# Designing a minibinder for a Sphingomonas acyl-CoA thioesterase

The target is an acyl-CoA thioesterase from Sphingomonas.

Target sequence: MLGHINNVAMAALFESGRVRFNKAMDLSGWHGHRWLVAKVEINYLAEGHFPGDVEIATGVGDIGTRSWYLLSTAFQNGEPIATCDTVIVMSGGVNATALPLEFRAGLEAHRIRRG

Starting binder sequence: SELIKEFKKEFEELVKFVNENNIETLKIMAGGFKFSIDKEDFEKNPEEYEKKFIEFEKKVLEKLKQ

Co-folded model of the target and the binder:
Amino acid sequence: MLGHINNVAMAALFESGRVRFNKAMDLSGWHGHRWLVAKVEINYLAEGHFPGDVEIATGVGDIGTRSWYLLSTAFQNGEPIATCDTVIVMSGGVNATALPLEFRAGLEAHRIRRG
Amino acid sequence: SELIKEFKKEFEELVKFVNENNIETLKIMAGGFKFSIDKEDFEKNPEEYEKKFIEFEKKVLEKLKQ
Repeated sequence: MLGHINNVAMAALFESGRVRFNKAMDLSGWHGHRWLVAKVEINYLAEGHFPGDVEIATGVGDIGTRSWYLLSTAFQNGEPIATCDTVIVMSGGVNATALPLEFRAGLEAHRIRRG
Repeated sequence: SELIKEFKKEFEELVKFVNENNIETLKIMAGGFKFSIDKEDFEKNPEEYEKKFIEFEKKVLEKLKQ
């Protein structure tokens, strides 16, 4: 037995973390615009084990003109076991060439660096 | 085998997750190995992606048994 959390379960945990983060930070959407998940990249750093609680921490990474990263780390027993880099693209709206300034400021307020 | 059936089931669930979330690219890296789904390319070659996923899982499993 591998003791792994399977890929779909881990992806769902990271997604749940992003949803909670976006809701808590009022980053879930912008009137007249849509969020598209362009990329999800999961990197396993160590073996996760069953049974065991997993904690997810999420923050904002690099912010582009119309896109931004959400950077998540999964912890088990205080140790990082996986990361998830998510690229979100804002789509829709008339003349949507750049992020609305207020929304960008919200992203900047929660920006982190992953070391 | 039961292991292969489990990997196929996980792959089906992973593809469903990608589709339900409209993810353009999903990448997974473990044990020095990597696997990825590009949604547009997957739609042209689904059986190749399943084969690659099973190979990826086998390699990761073998690495962890060391």

All structures and binding effects described here are predicted by computation, not measured at the bench.

## The binder's first helix and loop

What does E13K, a charge reversal in the binder's first helix, do to the starting design?

Prediction: The modelled interaction gets weaker. Binder Glu13 only grazes the target's Val8, and lysine does the same, so the contacts leave the loss unexplained. The starting design remains the incumbent, the best so far, on which each new substitution is made.

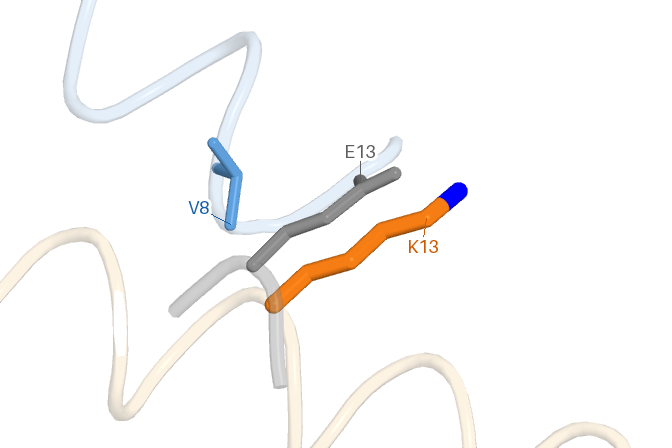
E13K beside target Val8, with the old side chain in gray, the new one in orange and the target's residues in blue. These views use one predicted model apiece and draw its polar contacts as dashes; the text follows the consensus of the predictions, so the two can differ.

How does the complex respond to E24D, which shortens an acidic side chain in the binder's loop?

Prediction: E24D is predicted to destabilize it. Binder Glu24 packs against target Ala38 and shares a backbone hydrogen bond with target Val37, whereas aspartate holds no lasting contact. The binder shifts, and its Met29 loses contact with target Glu41. Aspartate may favor a local backbone shape that fits poorly here.

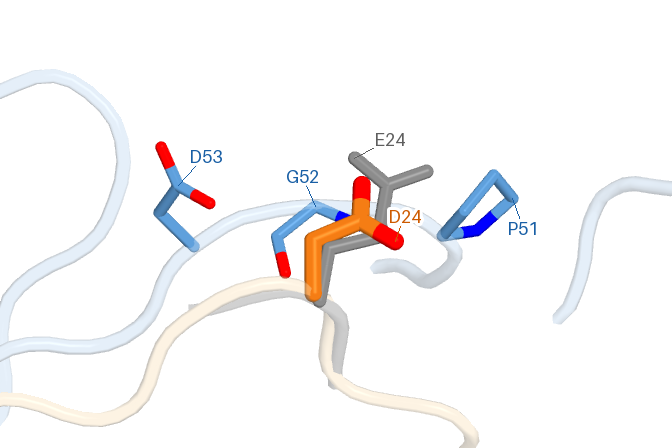
E24D, with the old binder laid onto the new pose and target Pro51, Gly52 and Asp53 drawn.

## The binder's strand and the helix alongside it

What follows from I28W, which puts a large aromatic ring on the binder's strand?

Prediction: The modelled interaction gets much weaker. Binder Ile28 packs against both Asn7 in a target helix and Tyr44 in a target strand. With tryptophan the binder has no reliable placement, perhaps because the broad, rigid ring cannot fit between them.

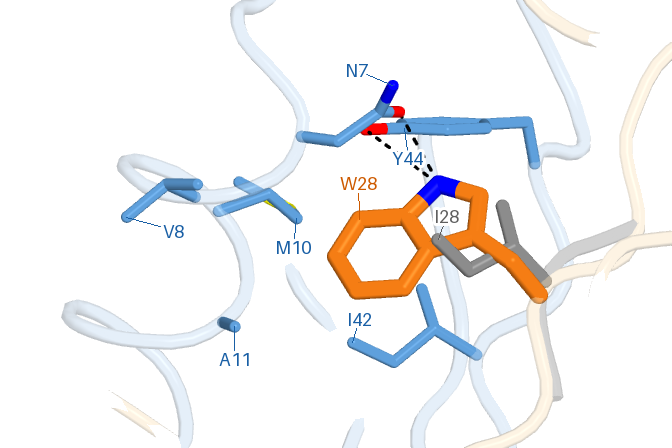
I28W with target Asn7, Val8, Met10, Ala11, Ile42 and Tyr44.

And I28H, with a smaller, more polar ring at the same position?

Prediction: This substitution is also predicted to destabilize the complex severely, leaving its arrangement uncertain. Neither ring replaces isoleucine, which suggests that the space by target Asn7 and Tyr44 suits a compact, branched hydrocarbon.

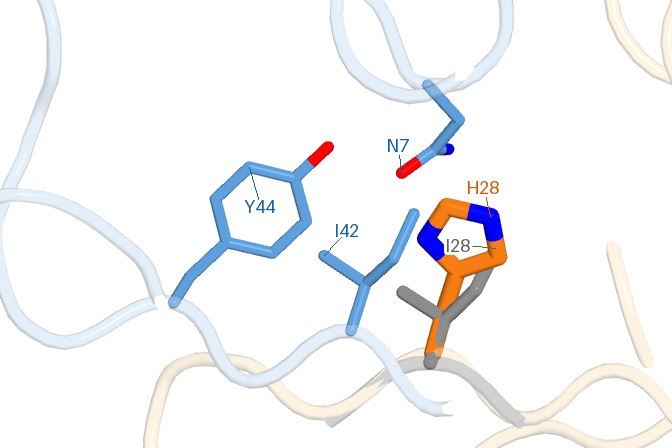
I28H laid onto the earlier design's pose, with target Asn7, Ile42 and Tyr44.

What happens with L26H, two positions back along the binder's strand?

Prediction: The modelled interaction weakens sharply. Binder Leu26 makes a hydrophobic contact with target Val40, while the histidine design finds no convincing binding position. Burying histidine's polar nitrogens against valine is probably costly.

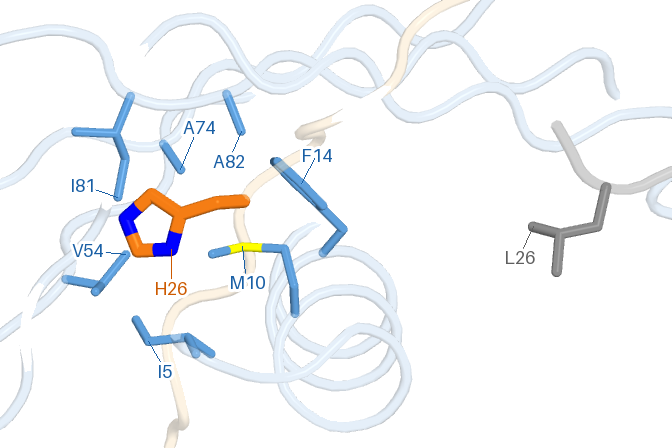
L26H laid onto the earlier design's pose, with target residues including Ile5, Met10 and Phe14.

What is the effect of F17G, which removes a side chain from the binder's first helix?

Prediction: A large destabilization of the complex is expected. Binder Phe17 lies against target Ala11 and Ala12, whose small side chains leave room for a ring. With glycine, no trustworthy arrangement emerges. It offers nothing to cover that surface and may also loosen the helix.

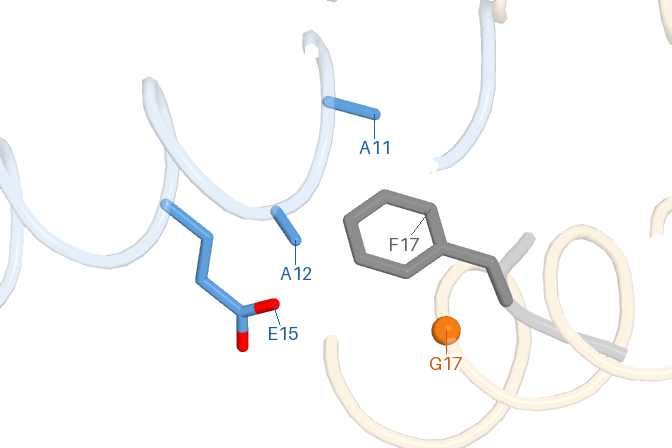
F17G with target Ala11, Ala12 and Glu15.

How does L26D fare, with an acid in place of the leucine on the binder's strand?

Prediction: The modelled interaction becomes far weaker, and the binder's placement is unresolved. Aspartate branches much as leucine does, but a charge is a poor partner for target Val40. Together with the histidine design, this points to a need for nonpolar packing.

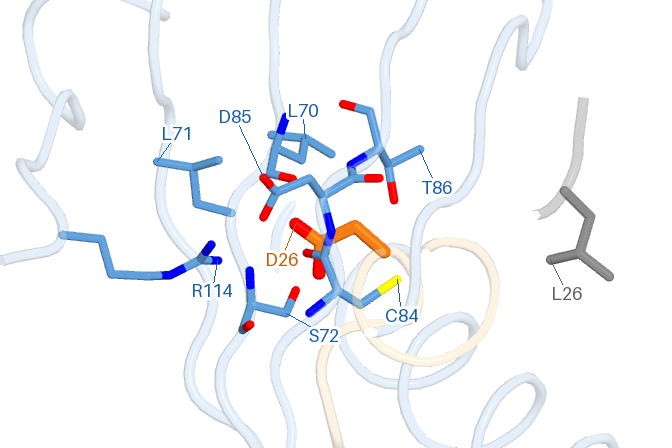
L26D laid onto the earlier design's pose, with target residues including Leu70, Cys84 and Arg114.

What does E10A, which trims a side chain on the binder's first helix, do?

Prediction: It is predicted to destabilize the complex greatly. Binder Glu10 packs on target Asn6 and hydrogen-bonds to both the side chain and backbone of target Asn7. Alanine is short and nonpolar, and the design has no dependable docking position. The loss of reach or polarity could be responsible.

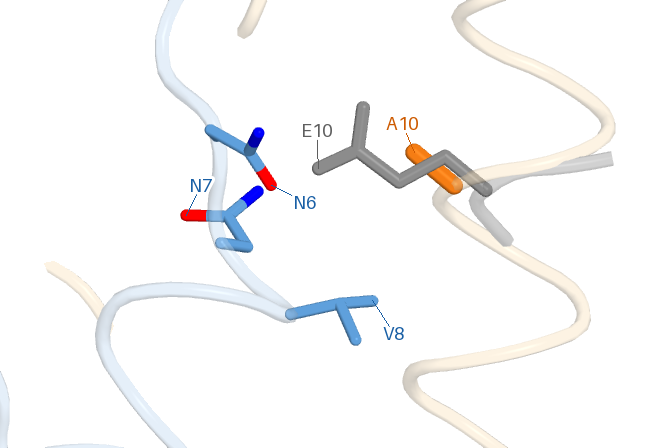
E10A with target Asn6, Asn7 and Val8.

What about F17N, which exchanges the binder's phenyl ring for a small amide?

Prediction: Again the modelled interaction gets much weaker, with no well-defined complex. Asparagine is probably too small and polar to cover target Ala11 and Ala12 as phenylalanine does.

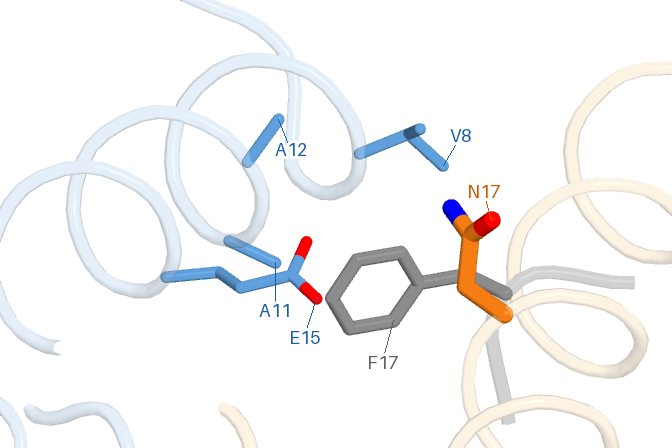
F17N laid onto the earlier design's pose, with target Val8, Ala11, Ala12 and Glu15.

How does E10T, which places a hydroxyl at binder position 10, compare with the incumbent?

Prediction: The complex is predicted to be far less stable, and the binder's position is uncertain. Threonine can form hydrogen bonds, so polarity alone seems insufficient. Like alanine, it lacks the length and charge that glutamate presents near target Asn6 and Asn7.

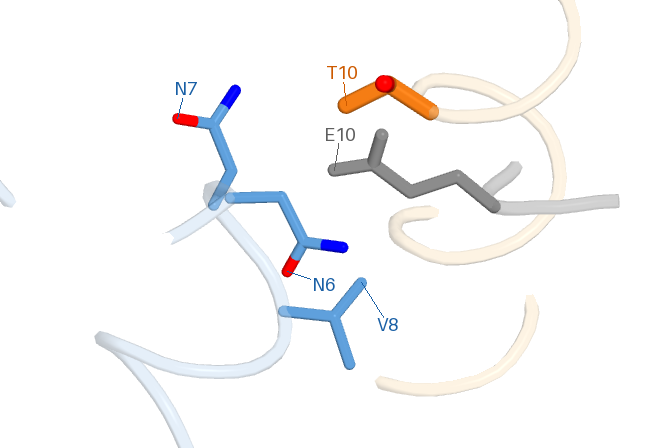
E10T with target Asn6, Asn7 and Val8.

## The binder's loop and helices

What comes of N22Q, which lengthens an amide side chain in the binder's loop?

Prediction: The substitution is predicted to destabilize the complex. Binder Asn22 brushes target Val37, and glutamine brushes target Leu36 as well. Elsewhere, binder Glu10 gains packing on target Asn7, and binder Lys27 is no longer close to the like charge of target Lys39. These changes look harmless and do not account for the result.

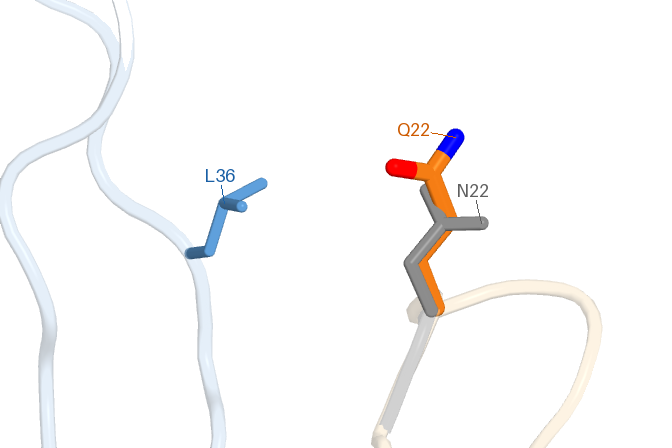
N22Q with target Leu36.

What happens when F17Y adds a hydroxyl to the ring on the binder's first helix?

Prediction: The modelled interaction gets stronger. Where phenylalanine packs on target Ala11 and Ala12, tyrosine packs on target Val8 and Ala11 and hydrogen-bonds to target Glu15. The gain plausibly comes from keeping an aromatic face on the helix while giving the carboxylate a donor. Binder Glu24 also switches its backbone hydrogen bond from target Val37 to Ala38. This design becomes the incumbent.

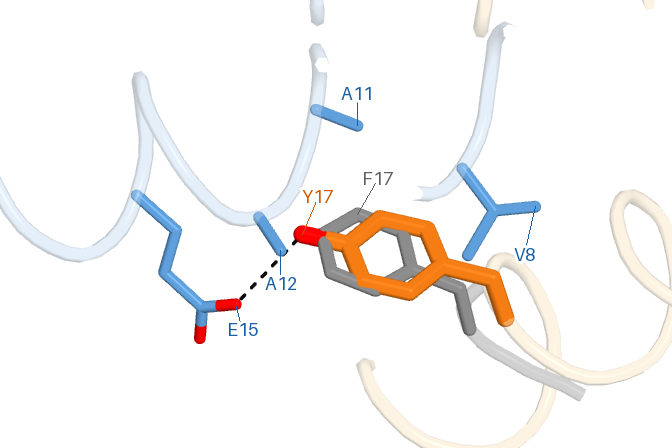
F17Y with target Val8, Ala11, Ala12 and Glu15.

What does Y17Q, with a flexible amide at that position, do to the new incumbent?

Prediction: It is predicted to destabilize the complex heavily, and no credible placement remains. Glutamine could in principle donate a hydrogen bond to target Glu15, but it has no ring to lay on target Val8 and Ala11. With the glycine and asparagine designs, this suggests that aromatic packing is the main requirement.

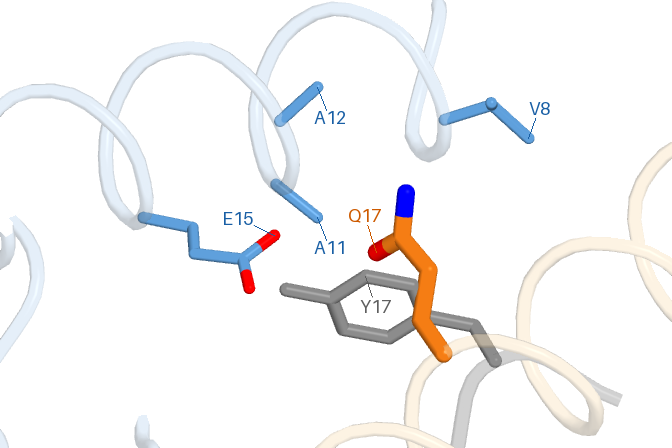
Y17Q with target Val8, Ala11, Ala12 and Glu15.

How does the complex respond to E6K, a charge reversal early in the binder's first helix?

Prediction: E6K is predicted to stabilize it. Binder Glu6 has no persistent target contact, and lysine only skims target His4. Binder Ile23 gains packing on target Val37, while binder Glu10 loses its hydrogen bonds to target Asn7. These mixed changes give no clear cause, though they suggest that those hydrogen bonds are dispensable in this design. The new incumbent carries both E6K and F17Y.

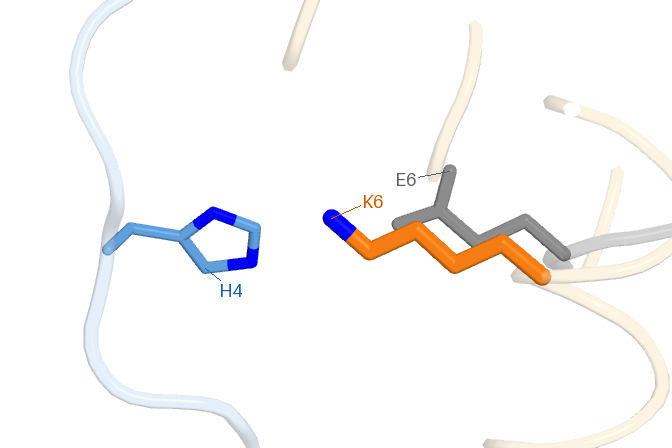
E6K with target His4.

And E57K, the same reversal in the binder's third helix?

Prediction: Here the modelled interaction gets weaker. Binder Glu57 hydrogen-bonds to target Asn7, but lysine makes no sustained contact, and binder Ile23 loses its packing on target Val37. A likely reason is that glutamate can accept a hydrogen bond from the asparagine amide, which lysine cannot. Glu57 stays.

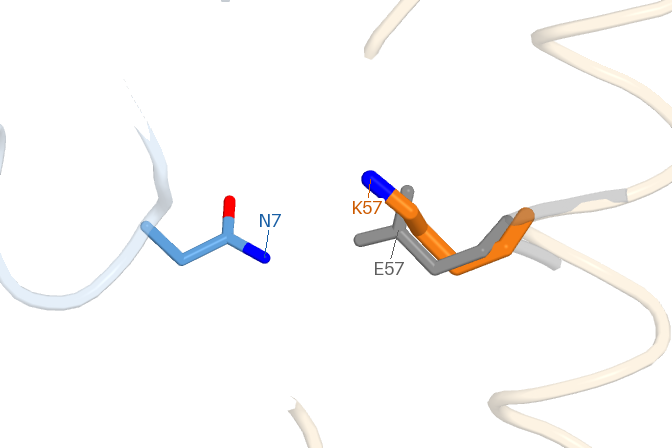
E57K with target Asn7.

## Along the target's strand

What is the effect of E24A, which cuts the binder's loop glutamate back to a methyl group?

Prediction: The modelled interaction is about as strong as before. Alanine still packs on target Ala38, and its backbone hydrogen bond goes to target Val37 instead of Ala38. Binder Leu64 loses contact with target Glu47. Position 24 seems to need neither length nor charge, so the aspartate result probably reflects something particular to that residue. The incumbent keeps Glu24.

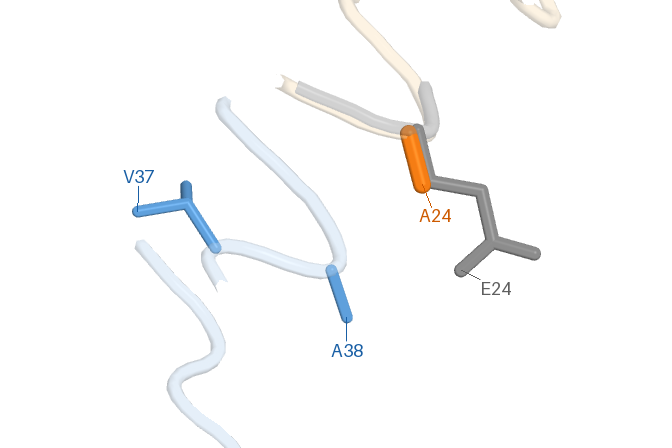
E24A with target Val37 and Ala38.

How does T25V fare, replacing a hydroxyl with a methyl group on the binder's strand?

Prediction: The expected stability of the complex is essentially unchanged. Both residues pack on target Lys39 and make backbone hydrogen bonds with target Ala38 and Val40. Binder Leu64 gains packing on target Leu2, while binder Glu24 loses its backbone bond to target Ala38. Threonine and valine share a branched shape that suits strands, and the hydroxyl appears unimportant. The incumbent keeps Thr25.

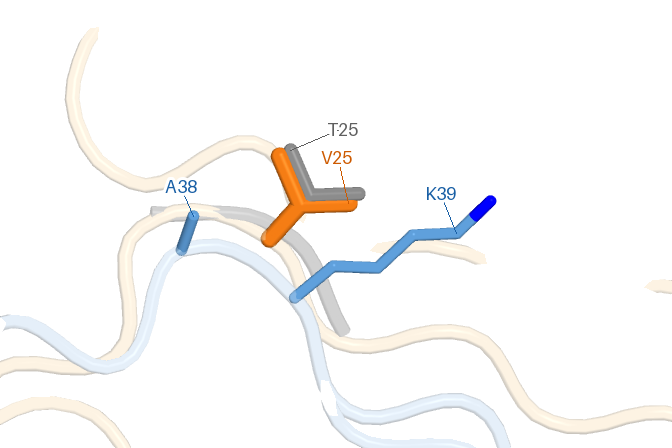
T25V with target Ala38 and Lys39.

What follows from M29N, which puts a short amide in place of methionine on the binder's strand?

Prediction: The modelled interaction grows stronger. Binder Met29 packs on target Glu41 and Asn43. Asparagine hydrogen-bonds to both, still packs on Asn43, and preserves the backbone bonds with target Ile42 and Tyr44. An amide probably suits these polar neighbors better than a greasy chain does. Binder Lys27 also gains packing on target Lys39, while binder Glu24 loses its backbone bond to target Ala38. M29N is carried forward.

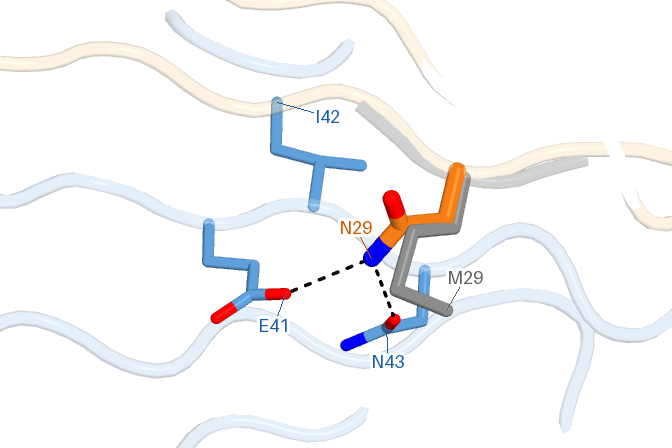
M29N with target Glu41, Ile42 and Asn43.

## The interface as a whole

The best design combines E6K, F17Y and M29N. Its modelled interaction is much stronger than that of the starting design, and its interface is predicted with confidence.

Final binder sequence: SELIKKFKKEFEELVKYVNENNIETLKINAGGFKFSIDKEDFEKNPEEYEKKFIEFEKKVLEKLKQ

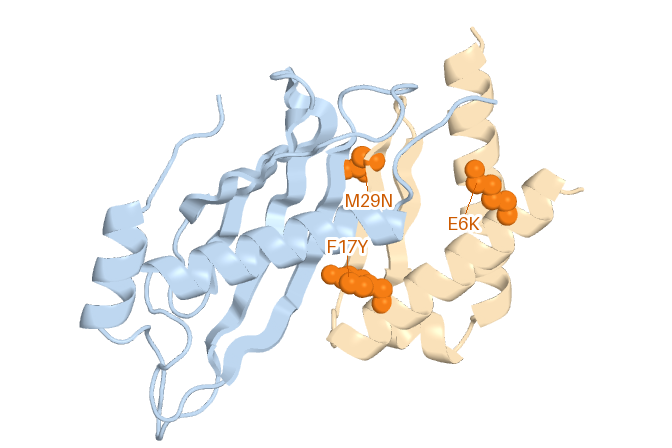
The final complex, with the target in pale blue, the binder in pale orange and the side chains that differ from the start as orange spheres.

The predictions favor a binder that pairs its backbone with the target's strand from Val37 to Tyr44, using binder residues 24, 25, 27 and 29. Binder Leu26 against target Val40, and binder Ile28 against target Asn7 and Tyr44, are best kept aliphatic. Position 29 favors an amide that can hydrogen-bond to target Glu41 and Asn43. Position 25 accepts threonine or valine, and position 24 glutamate or alanine.

Against the target's helix, the predictions favor an aromatic residue at binder position 17, especially tyrosine, which covers target Val8 and Ala11 and reaches Glu15. They prefer glutamate at binder position 57, facing target Asn7. Less clearly explained are the preferences for lysine at binder position 6 and for glutamate at position 10, whose hydrogen bonds are absent from the final interface.

In the binder, the predictions argue most strongly against histidine or aspartate at 26, tryptophan or histidine at 28, loss of the ring at 17, and alanine or threonine at 10. They also disfavor lysine at 13 or 57, glutamine at 22 and aspartate at 24.